# Designing a Helical Binder for Ribosomal Protein uL10

A surface that mixes long, charged side chains with small nonpolar patches poses a chemical problem: a binder must cover the patches without stripping water from charges it cannot pair. The site considered here, on large ribosomal subunit protein uL10 from Amygdalobacter, is such a surface.

Target sequence: MPSSKAFESKQAVVNELKELFSNAETIVLADYRGLTVEQDTEMRKALRENGVSYHIYKNRLAKIAAKEAGLEGLCDLLQGPTAFAISNEDAVAPARLLKQYNEKFKLPVLKGGANAGVVLSVDKIKELANIPDMTTLRTKLAYSLVSPITKLAMTLKAVSEKQGEAAPETASAPEA

Starting binder, a minibinder of 70 residues: PDLDWLWEEYAELLDLFEEYVDEGDPEYERIYRRFKKFNSLLIKAEDDDEYFYEAWEAYEYLKAMLEEAQ

All structures and changes in binding described here come from computation, not experiment.

Binder helix 1 runs past target R33, P81, K58, I56 and R44, while helix 2 meets the target loop from G34 to V37. Every edit is to the binder, and each mutant is built on and compared with the baseline, the best design so far.

## The loops around target G34 and P81

The first mutant carries I43→R in helix 2, where isoleucine rests against target G34. Predicted affinity following this edit turns out higher, and the mutant becomes the baseline. Arginine rests on the same glycine and finds no new partner, so the contacts do not explain the gain.

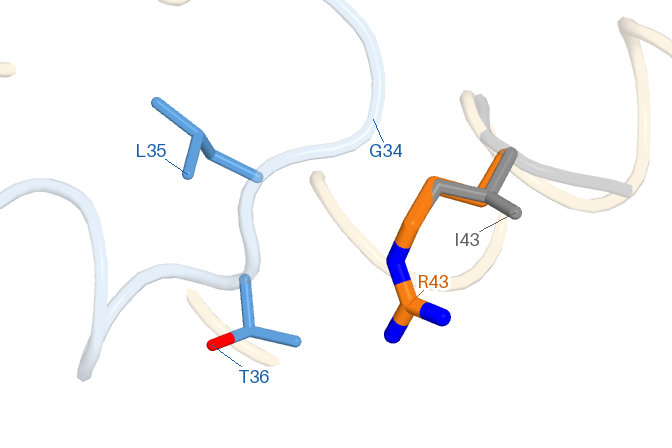
I43→R beside target G34, L35 and T36, with the old side chain in gray, the new one in orange and target residues in blue. Throughout, dashed lines are the polar contacts of just the one model drawn; the text counts only contacts that most of the models share.

Y10→M replaces a helix 1 tyrosine that lies against target V37. With this edit applied, binding is presumably much reduced. Methionine makes no lasting contact with the target. Although nonpolar, its flexible chain seems a poor substitute for a broad, rigid ring.

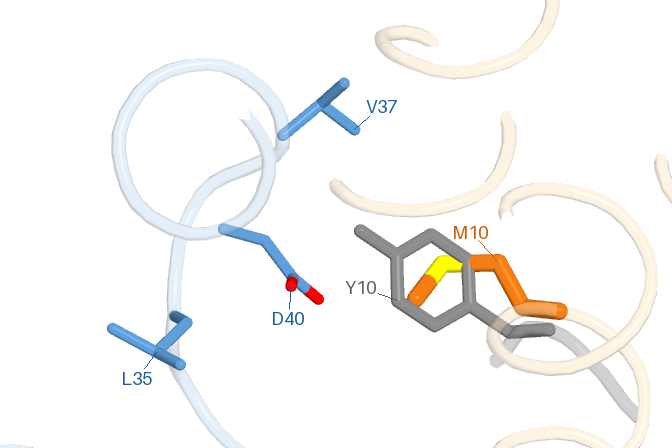
Y10→M near target L35, V37 and D40.

D4→Q alters an aspartate near the start of helix 1 that forms a salt bridge with target R33 and touches target P81. In the prediction, this mutant looks like a worse binder than the baseline. Glutamine keeps the proline contact, and binder D15 gains a hydrogen bond to the backbone of target I56. The salt bridge is gone, however, which suggests that the negative charge matters.

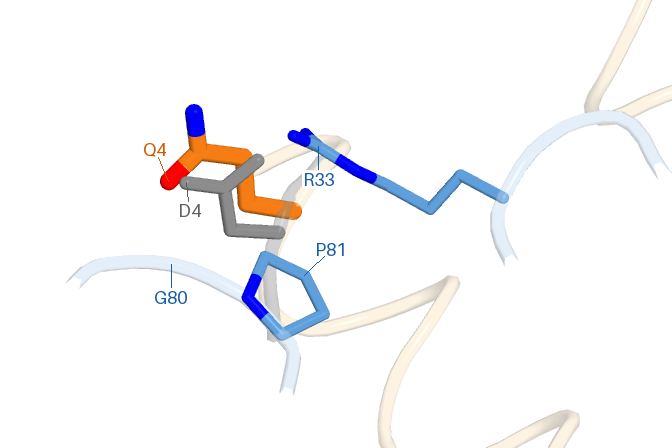
D4→Q near target R33, G80 and P81.

## The target helix around R44 and its neighboring loop

L14→Q/E18→Y changes two helix 1 residues. Leucine lies across target D40, T41 and R44, while glutamate touches R44 and pairs with target R48. Computed affinity turns out far lower. Glutamine hydrogen-bonds to D40 and R44, and tyrosine to T41, but binder Y10 loses target V37 and other helix 1 contacts shift. Hydrogen bonds that merely replace those to water may not repay lost packing, though neither edit can be blamed alone.

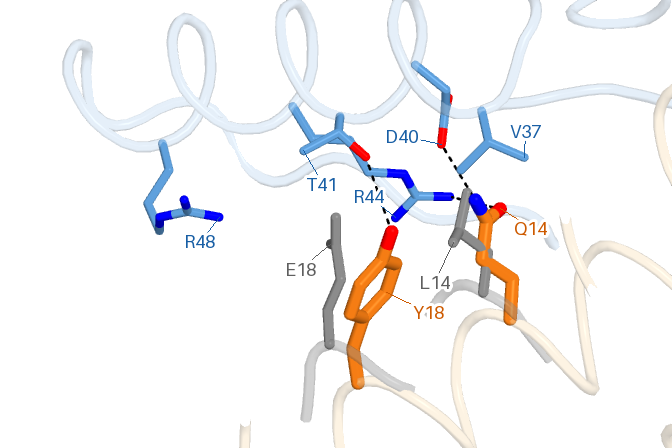
L14→Q/E18→Y near target V37, D40, T41, R44 and R48.

In L16→I/F35→R, the helix 1 leucine originally touches target S4, and the helix 2 phenylalanine touches target V37. With both edits applied, binding is expected to be greatly reduced. Isoleucine has no stable partner. Arginine retains V37 and pairs with target D40, but also approaches the positive target R44. That repulsion may contribute, as may the lost contacts of binder Y10 with V37 and binder E8 with target K58.

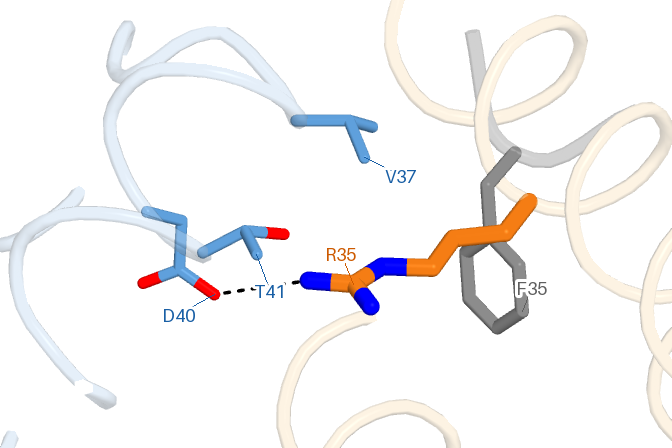
F35→R near target V37, D40 and T41.

R43→S shortens the side chain resting on target G34. This mutant looks neither better nor worse in modelled binding, so arginine stays. Serine makes no persistent target contact, implying that touching G34 contributes little.

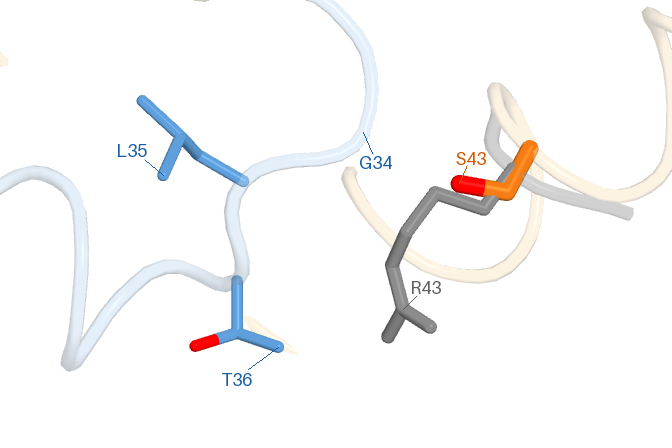
R43→S near target G34, L35 and T36.

E18→M removes the glutamate that touches target R44 and pairs with target R48. Predicted affinity turns out higher, and the edit joins the baseline. Methionine lies against target T41 and R44, and binder E23 gains a salt bridge with target K45. Threonine's methyl group and arginine's carbon stem offer nonpolar surface, and covering them is plausibly worth more than the exposed ion pair given up.

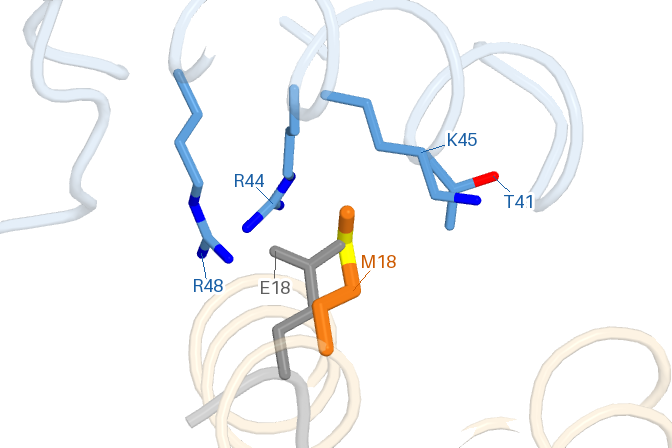
E18→M near target T41, R44, K45 and R48.

## Around target V37

F35→L/K36→F changes two helix 2 residues that touch target V37, the lysine also pairing with target E38. With these edits applied, binding is presumably maintained, and the baseline stands. Both new side chains only graze V37, and the E38 salt bridge disappears. The original contacts may be modest contributors, or the edits may offset each other.

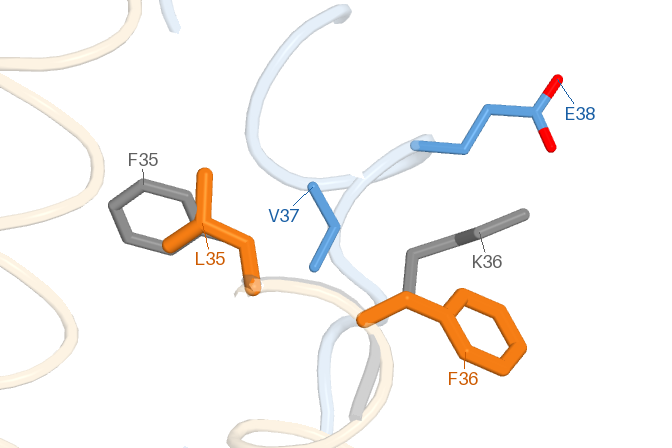
F35→L/K36→F near target V37 and E38.

F35→L/R43→Y replaces the phenylalanine on target V37 and the arginine on target G34. The mutant looks like a weaker binder in the prediction. Leucine holds V37, but tyrosine scarcely reaches G34. Binder N39 loses target T36, binder L14 loses target T41, and binder E12 loses target I56. The pair may unsettle how both helices sit.

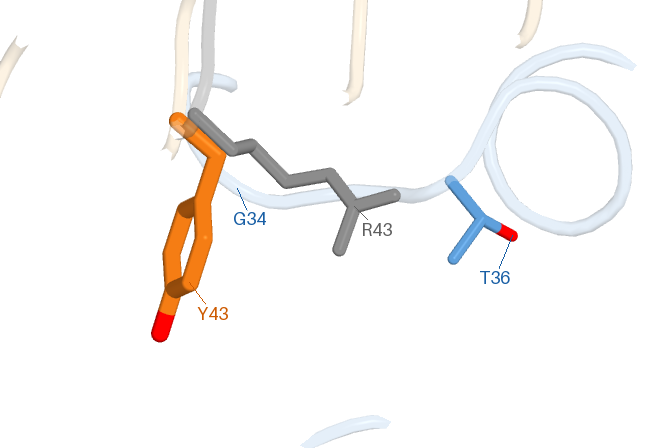
R43→Y near target G34 and T36.

Y10→T puts a short, branched side chain in place of the ring on target V37. Computed affinity turns out far lower. Like methionine, threonine fails to hold the target, and binder E8 and E12 also lose packing contacts. Its hydroxyl evidently cannot stand in for tyrosine, whose ring and reach are probably what count.

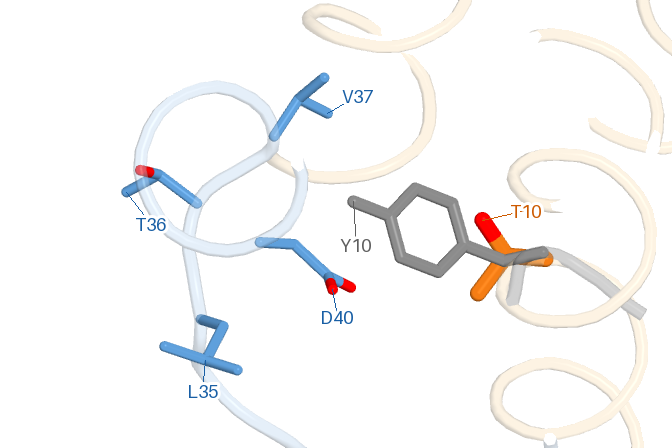
Y10→T near target L35, T36, V37 and D40.

## The target strand at I56 and the edges of the site

A11→G/E12→M edits the middle of helix 1. Alanine touches target Y32 and I56 and hydrogen-bonds through its backbone to target R44, while glutamate lies against I56. With these edits applied, binding is predicted to be enhanced, and both are carried forward. Glycine keeps only the backbone bond, and methionine covers I56 and target K58. Binder D15 now touches target H55 and hydrogen-bonds to the I56 backbone. Losing a methyl group may let the helix settle closer, and methionine suits a nonpolar neighbor, but their contributions cannot be separated.

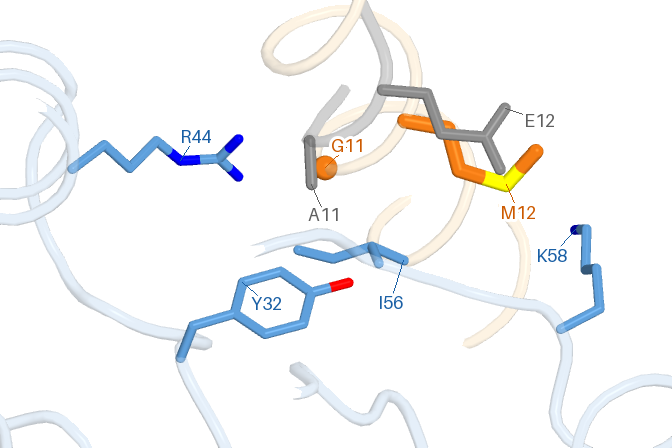
A11→G/E12→M near target Y32, R44, I56 and K58.

R43→L exchanges the arginine on target G34 for a nonpolar residue. The mutant looks equivalent to the baseline in modelled binding and is not kept. Leucine also rests on G34. Since arginine, serine and leucine fare alike, neither charge nor length seems essential, and arginine's advantage over isoleucine remains unexplained.

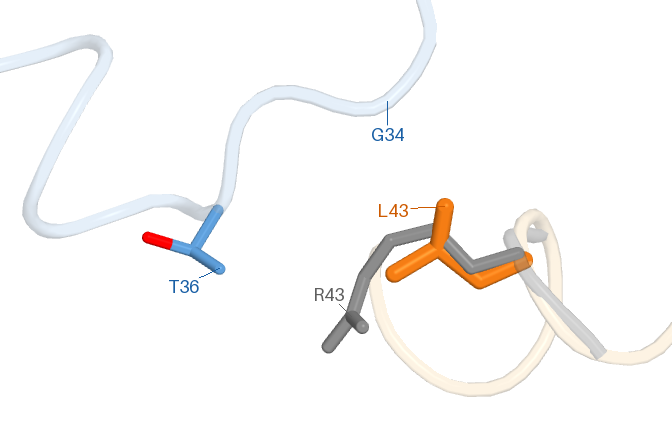
R43→L near target G34 and T36.

E23→K reverses the charge of a binder loop residue paired with target K45. Predicted affinity turns out about unchanged, and glutamate stays. Lysine has no regular target partner. The lost salt bridge was probably worth little, as is common for ion pairs surrounded by water.

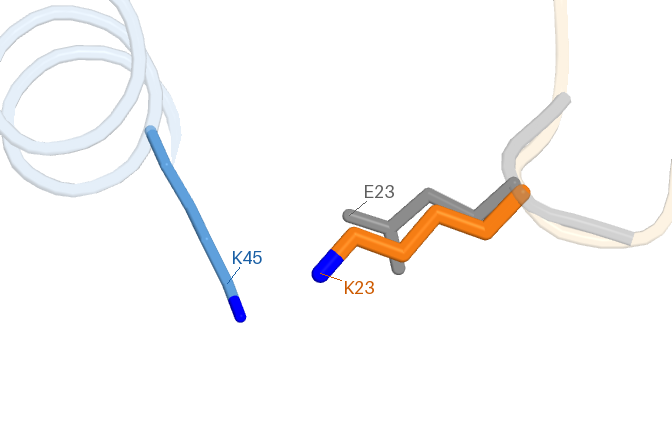
E23→K near target K45.

E29→D/F35→L combines edits to a helix 2 glutamate with no lasting target contact and to the phenylalanine on target V37. Binding is presumably maintained, so the baseline stands. Aspartate likewise stays clear of the target and leucine keeps V37, although binder G11 loses its backbone bond to target R44. Leucine thus seems adequate here, which casts suspicion on tyrosine in F35→L/R43→Y without proving it responsible.

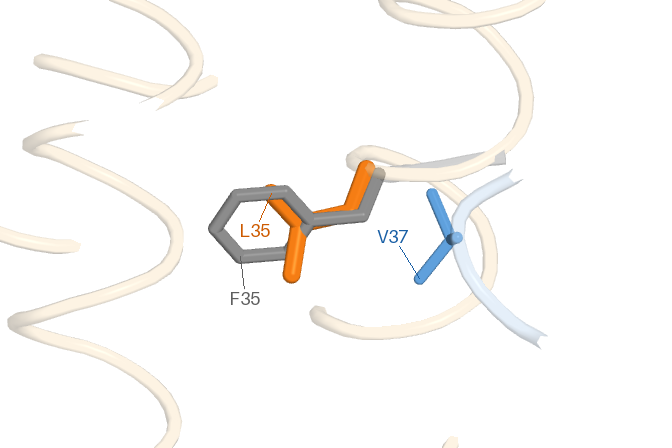
F35→L near target V37.

L14→F/D15→Q replaces the leucine on target D40, T41 and R44, along with the aspartate that pairs with R44, touches target H55 and bonds to the target I56 backbone. In the prediction, this mutant looks like a worse binder. Phenylalanine keeps leucine's partners and also reaches target V37, which binder F35 loses. Glutamine keeps only the backbone bond. Crowding, the lost salt bridge or both could be responsible.

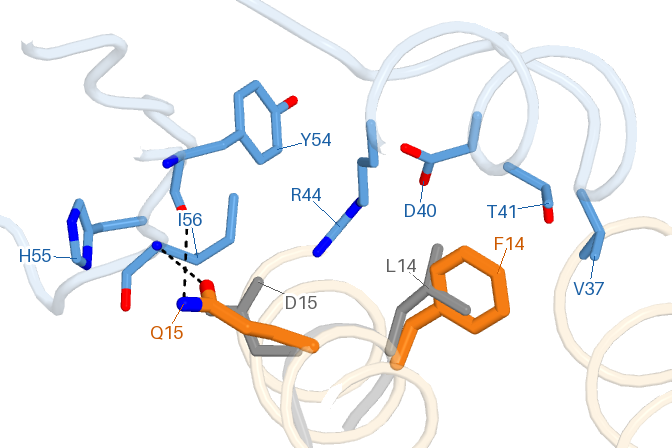
L14→F/D15→Q near target V37, D40, T41, R44, Y54, H55 and I56.

## What the target asks of a binder

The best design carries A11→G/E12→M/E18→M/I43→R. It is predicted to bind far better than the starting design, with a confidently modelled interface.

Final sequence: PDLDWLWEEYGMLLDLFMEYVDEGDPEYERIYRRFKKFNSLLRKAEDDDEYFYEAWEAYEYLKAMLEEAQ

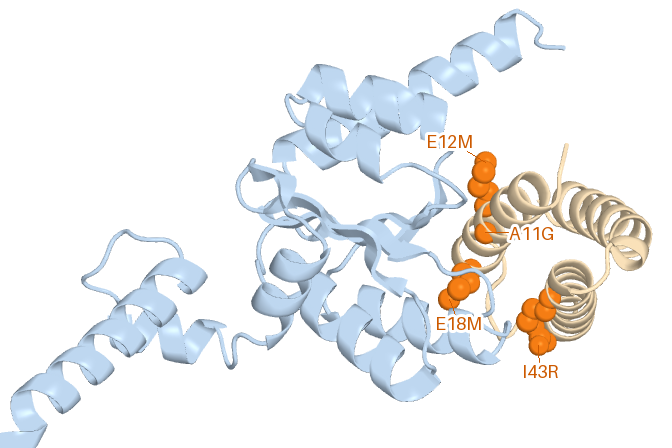
The final complex, with the target in pale blue, the binder in pale orange and side chains that differ from the start as orange spheres.

The predictions favor nonpolar packing along helix 1, supported by selected charges. Binder Y10 supplies a ring against target V37, and M18 covers the carbon-rich parts of target T41, R44 and K45. Binder L14 beside it, and the G11/M12 pair near target I56, are also favored, though on evidence from paired edits. Aspartate is preferred at binder position 4, facing target R33, and probably at 15, facing target R44. Binder W7 and N39 hydrogen-bond to the target backbone but remain untested.

Binder position 35 appears to accept phenylalanine or leucine, position 43 accepts arginine, serine or leucine, and position 23 accepts either charge. The predictions argue against giving up the ring at 10 or the charge at 4. More tentatively, they discourage polar or bulkier residues at 14, tyrosine at 43, and a positive charge at 35, close to target R44.